Q: The target is a bacterial DUF4442 domain-containing protein: MKVHLMPEHRNKNDIQRRWDALNKIPFGKRIFDLMIKLYIPYTGSMSAHVQELRPGYAKVCLRDRRKVRNHLNSVHAVALANLAEYTGNLALVCGMPEDARFIVKNISIDYLKKARGTLTGECQAPIVSNNQKQEFSVYVTIKDSEGDVVVNGKLLTLIGPIKTDSR

The starting minibinder is: DDFDEEDVDELVEDFDGKSPIEQLIATIKIMISFLKSMRKQLAAMEDDFDDDEDEGYQEIRNARRKINILLRVLKPALAVLQAIANN

This is the structural model for those sequences.
Amino acid sequence: MKVHLMPEHRNKNDIQRRWDALNKIPFGKRIFDLMIKLYIPYTGSMSAHVQELRPGYAKVCLRDRRKVRNHLNSVHAVALANLAEYTGNLALVCGMPEDARFIVKNISIDYLKKARGTLTGECQAPIVSNNQKQEFSVYVTIKDSEGDVVVNGKLLTLIGPIKTDSR
Amino acid sequence: DDFDEEDVDELVEDFDGKSPIEQLIATIKIMISFLKSMRKQLAAMEDDFDDDEDEGYQEIRNARRKINILLRVLKPALAVLQAIANN
Repeated sequence: MKVHLMPEHRNKNDIQRRWDALNKIPFGKRIFDLMIKLYIPYTGSMSAHVQELRPGYAKVCLRDRRKVRNHLNSVHAVALANLAEYTGNLALVCGMPEDARFIVKNISIDYLKKARGTLTGECQAPIVSNNQKQEFSVYVTIKDSEGDVVVNGKLLTLIGPIKTDSR
Repeated sequence: DDFDEEDVDELVEDFDGKSPIEQLIATIKIMISFLKSMRKQLAAMEDDFDDDEDEGYQEIRNARRKINILLRVLKPALAVLQAIANN
């Protein structure tokens, strides 16, 4: 008797698979937050918390704490840029095939409103179906607790093949 | 390394039915599997740099170094827990 693996049971990205597994155990989202920091740099002292993760989609919260505030009692521009980059990269990487990689060429941030309180980054990134050289603009929106957009971010991202796994 | 071959879906299978020490063992195995997957992806990214010796390349190398340090702590911890569970 053979069990036939159906094409519609799509092969999940390894990071997405680990998110799904971790969500089945106690403190799984916290464990994910700790582990993924090593893969996506520049989360620094930012205590970002991943709330939702699907291929091509990420939702990430950042609490308004003293460490991330400027002297005008709002969240630092650097922390907002880091949240946008983190959210966008996470959404993209979970929607990429295992034989593709990406590099962010440029990050453009529009600061639209003073950021106060808990902030939520949200991103719907393109689903990358192959590893061919290509370029995407990945857009991230950061909103405050009132639902107002405080940041629009754009990550100019290069996709390409990874070399054979000889290293 | 046998830990790399364990499917994370199998590790969480019937998680609530495992004893507390078995739950901890499964959790650590998931963490190790995650770190190894990230390390492999980061290594592939190093090879794809266009000889641009920028900060991105160095960040990837630093991330791999941190992952290796964590694995050196987690693997022995797992071995101790497994020995305890087998008694």

A: Every structure here, and every gain, loss or tie, is a computed estimate rather than a measurement.

Q: The first round is V8K/E59I/A63Y. Binder V8 rests on target A21, E59 lies against target P41, and A63 grazes target L38. Would these edits make a poorer binder?

A: Yes, a far poorer one is predicted. No reliable bound arrangement emerges, and the blame cannot be divided among the edits, so the starting design stays.

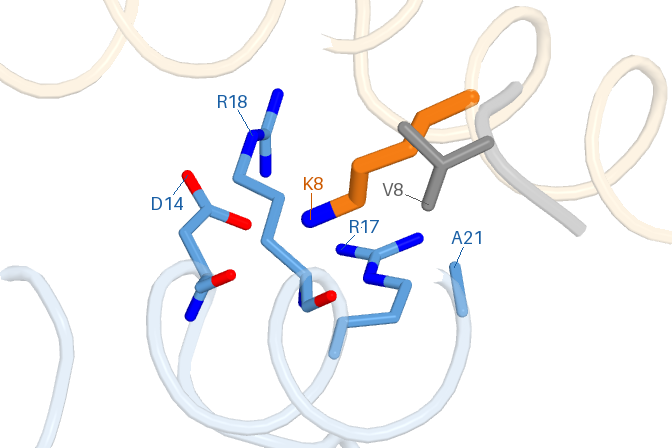
V8K near target D14, R17, R18 and A21, with the variant laid onto the earlier pose (old side chain gray, new orange, target blue). The close-ups each come from a single predicted structure, whose polar contacts are dashed; the text follows the consensus of the predictions, so the two can differ.

Q: T27, in the binder's second helix, touches target I25. What's the likely effect of T27W?

A: A loss in binding is predicted, so the edit is dropped. The placement becomes uncertain; tryptophan may be too bulky for this spot.

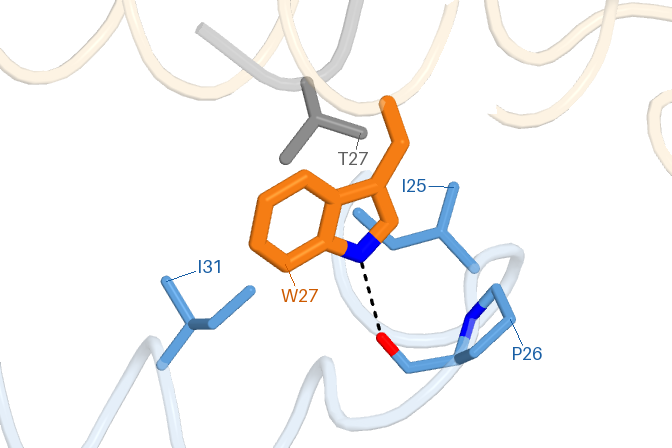
T27W with target I25, P26 and I31.

Q: Binder loop residue D7 just brushes target R17. True or false: D7E is predicted to bind less tightly than the best design so far.

A: True, it is modelled as binding less tightly, and D7 stays. Glutamate keeps the charge and adds only one carbon, yet the docking becomes unreliable. The contacts don't explain why.

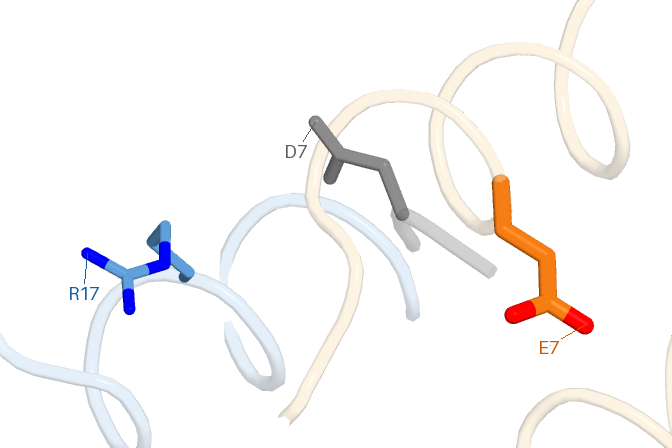
D7E with target R17.

Q: In the binder's second helix, F34 nestles among target R18, L22, F32 and M35, L42 meets target Y39, and D48 touches target K163 and forms a salt bridge with R101. Would F34I/L42Q/D48N bind less well?

A: Yes, it is expected to, and it is discarded. No dependable complex is modelled. Losing the ring, the nonpolar contact or the charge could each be responsible.

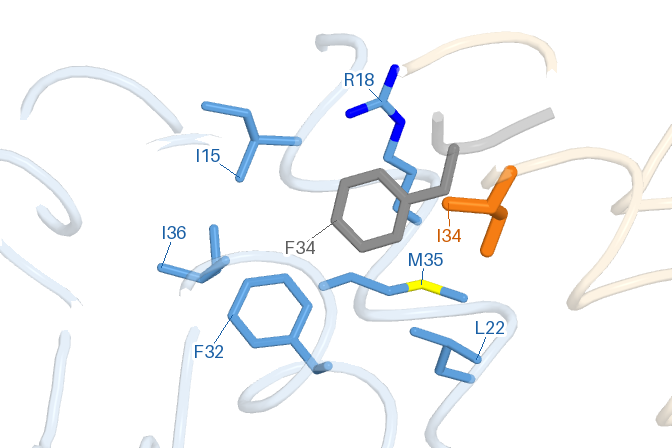
F34I with target I15, R18, L22, F32, M35 and I36.

Q: G56, in the binder's third helix, has no lasting target contact. Suppose G56F were present. Would binding weaken?

A: No, it is predicted to strengthen, and the edit is kept. F56 reaches target P41, although binder A44 loses touch with target I162. Aromatic rings sit well against proline, and replacing glycine may also steady the helix.

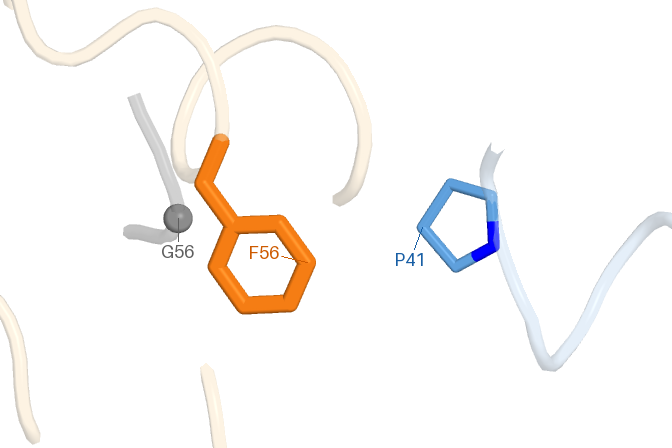
G56F with target P41.

Q: With binder F56 now against target P41, what's the likely effect of F56I?

A: Binding is predicted to weaken, so F56 stays. Isoleucine makes no stable target contact. Elsewhere, binder M45 leaves target Y39 while binder M31 gains contact with target M35. The shorter side chain's lost reach may contribute.

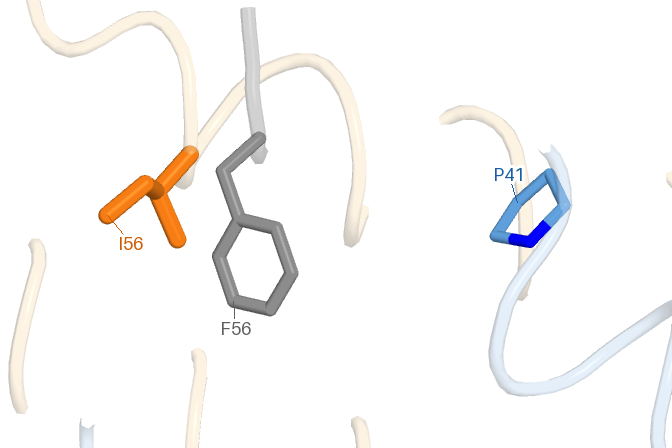
F56I with target P41.

Q: S37, in the binder's second helix, hydrogen-bonds to target D14. True or false: S37M is expected to bind less tightly.

A: False; tighter binding is predicted, and M37 is carried forward. It lies across target D14, I15 and R18. Covering the isoleucine and the carbon portions of the charged residues probably outweighs an exposed hydrogen bond.

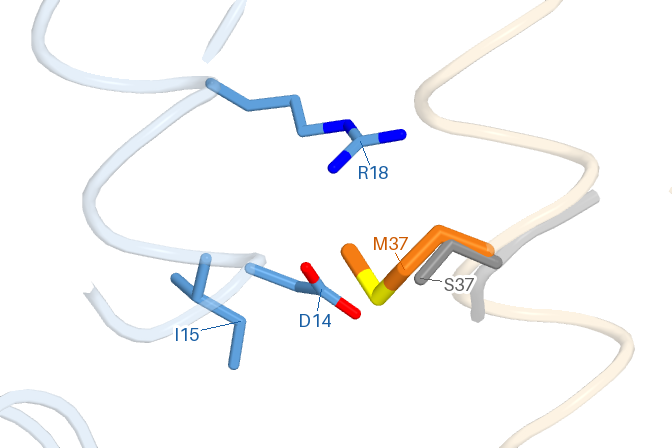
S37M with target D14, I15 and R18.

Q: A63, in the binder's third helix, only skims target L38. Would A63F bind less well than the best design so far?

A: Yes, far less well by prediction, so alanine stays. No trustworthy pose remains. There may be no room for a ring, which would also fit the earlier variant containing A63Y.

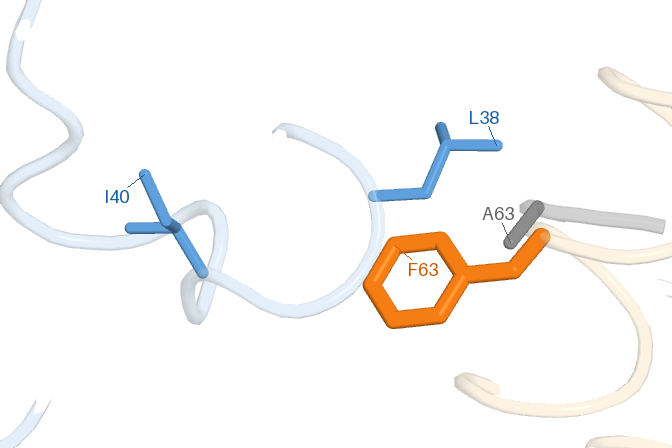
A63F with target L38 and I40.

Q: M38, in the binder's second helix, sits against target M35 and Y39. Would M38L make a poorer binder?

A: No, it is modelled as about equally good, and M38 stays. Leucine meets the same residues, suggesting that either medium-sized nonpolar side chain serves.

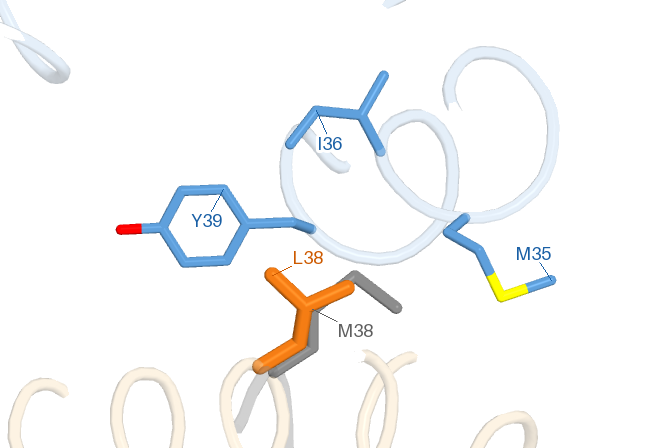
M38L with target M35, I36 and Y39.

Q: One turn along, binder Q41 leans on target Y39 and hydrogen-bonds to it. What's the likely effect of Q41K?

A: A gain in binding is expected, and the edit is adopted. Lysine gives up the hydrogen bond but still lies along Y39 and forms a salt bridge with target E98. Its carbon chain and positive tip seem to suit an aromatic ring with an acid nearby.

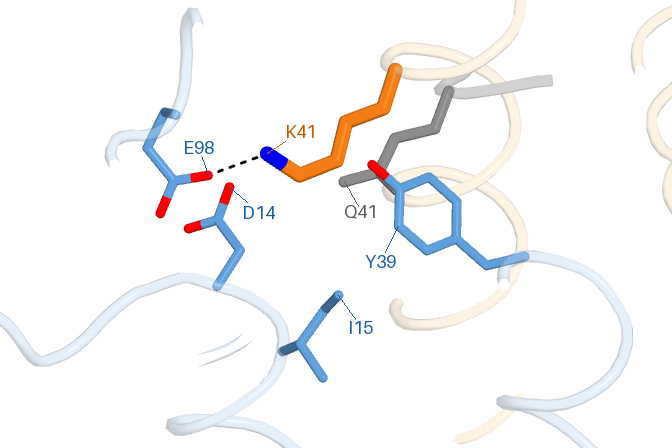
Q41K with target D14, I15, Y39 and E98.

Q: I30, in the binder's second helix, contacts target L22. True or false: I30L is predicted to bind less tightly.

A: False; computed binding is roughly equal, and I30 stays. Leucine touches target A21 as well as L22, but this nonpolar patch apparently accepts either shape.

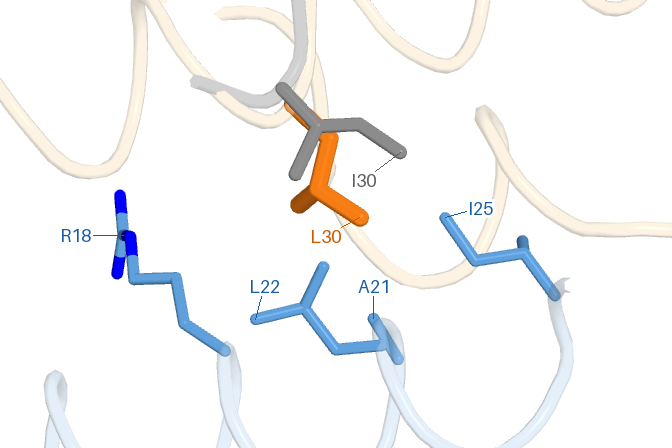
I30L with target R18, A21, L22 and I25.

Q: Q82, late in the binder's third helix, makes no consistent target contact. Would Q82E bind less well?

A: No, it is expected to bind about as well, and it is not kept. Glutamate also stays clear of the target, so its charge probably matters little.

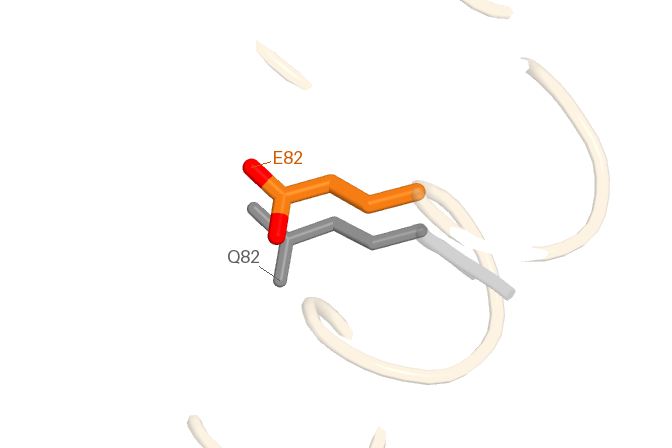
Q82E, with no target residue close enough to draw.

Q: Binder F34 now sits among target R18, L22, F32, M35 and I36. Suppose F34Y were present. Would the binder be poorer?

A: Yes, much poorer in the prediction, so F34 stays. The binder no longer docks convincingly. The added hydroxyl may crowd this largely nonpolar pocket or be buried without a hydrogen-bonding partner.

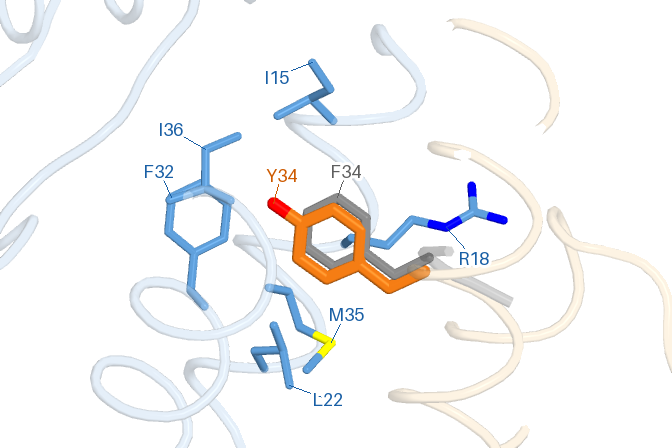
F34Y with target I15, R18, L22, F32, M35 and I36.

Q: Next door, binder L35 presses on target M35. What's the likely effect of L35I?

A: Computed binding drops, so leucine stays. Isoleucine still touches target M35, but binder M45 loses target Y39 while binder D48 settles against target R101. Branching next to the backbone may nudge the helix, though the contacts give no clear cause.

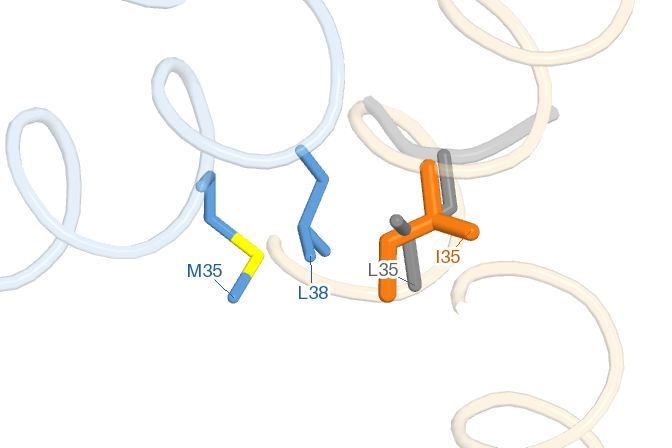
L35I with target M35 and L38.

Q: In the binder's loops, D1 has no regular target contact and F15 rests on target I25 and P26. Binder F56 by now has no persistent contact either. True or false: D1G/F15W/F56L is expected to bind less tightly than the best design so far.

A: False; it is predicted to bind more tightly, and all three edits are kept. W15 lies on the same I25 and P26, while G1 and L56 make no lasting contact. The broader ring may cover that patch better, but no edit can be credited alone. Reaching target P41 from position 56 appears dispensable by this stage.

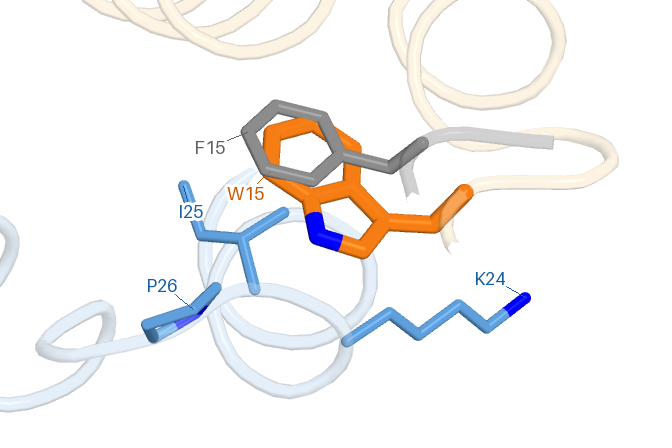
F15W with target K24, I25 and P26.

Q: Binder F34 still occupies the pocket of target R18, L22, F32, M35 and I36. Would F34A bind less well?

A: Yes, a large loss is predicted, and F34 stays. Alanine only grazes target L22, I31 and M35, and the binder shifts. Its D7 and V8 lose target R17 and its V12 loses target K24, while its W15 picks up K24 and its I30 reaches target A21 and I25. Phenylalanine probably anchors the pose by filling the pocket.

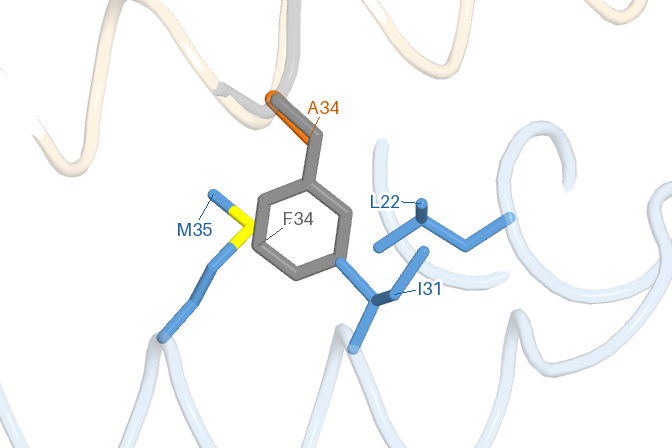
F34A with target L22, I31 and M35, the old binder laid onto the new pose.

Q: Which design is best overall?

A: The one carrying D1G/F15W/S37M/Q41K/G56L, predicted to bind far better than the start, with a confidently modelled interface: GDFDEEDVDELVEDWDGKSPIEQLIATIKIMISFLKMMRKKLAAMEDDFDDDEDELYQEIRNARRKINILLRVLKPALAVLQAIANN

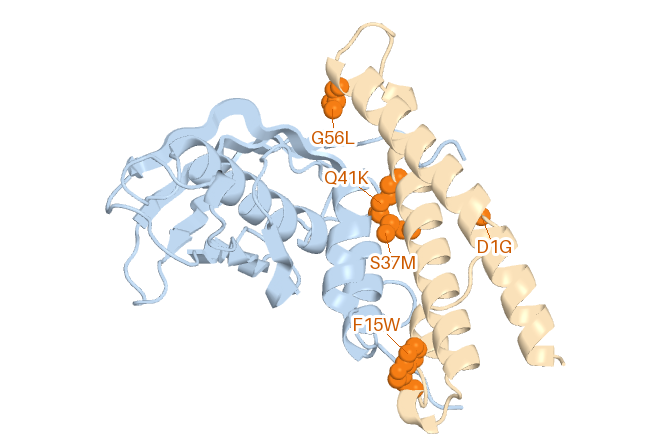
The final complex, with the target pale blue, the binder pale orange and side chains that differ from the start as orange spheres.

Q: What does this target want from a binder?

A: The predictions favor a nonpolar second helix centred on phenylalanine at binder position 34. Around it they favor leucine at 35 against target M35, methionine at 37 over target D14, I15 and R18, methionine or leucine at 38, and isoleucine or leucine at 30. An aromatic residue at binder 15 covers target I25 and P26, while binder V8 and V12 rest on target A21, and binder K66 and I67 on target L38.

Complementary charges border this core: binder K41 pairs with target E98, D7 and D9 with target R17, and D48 with target R101. Of these, only K41 is shown to give a predicted gain on its own.

The predictions argue against tyrosine or alanine at binder 34, large rings at 27 or 63, isoleucine at 35 or 56, and glutamate at 7.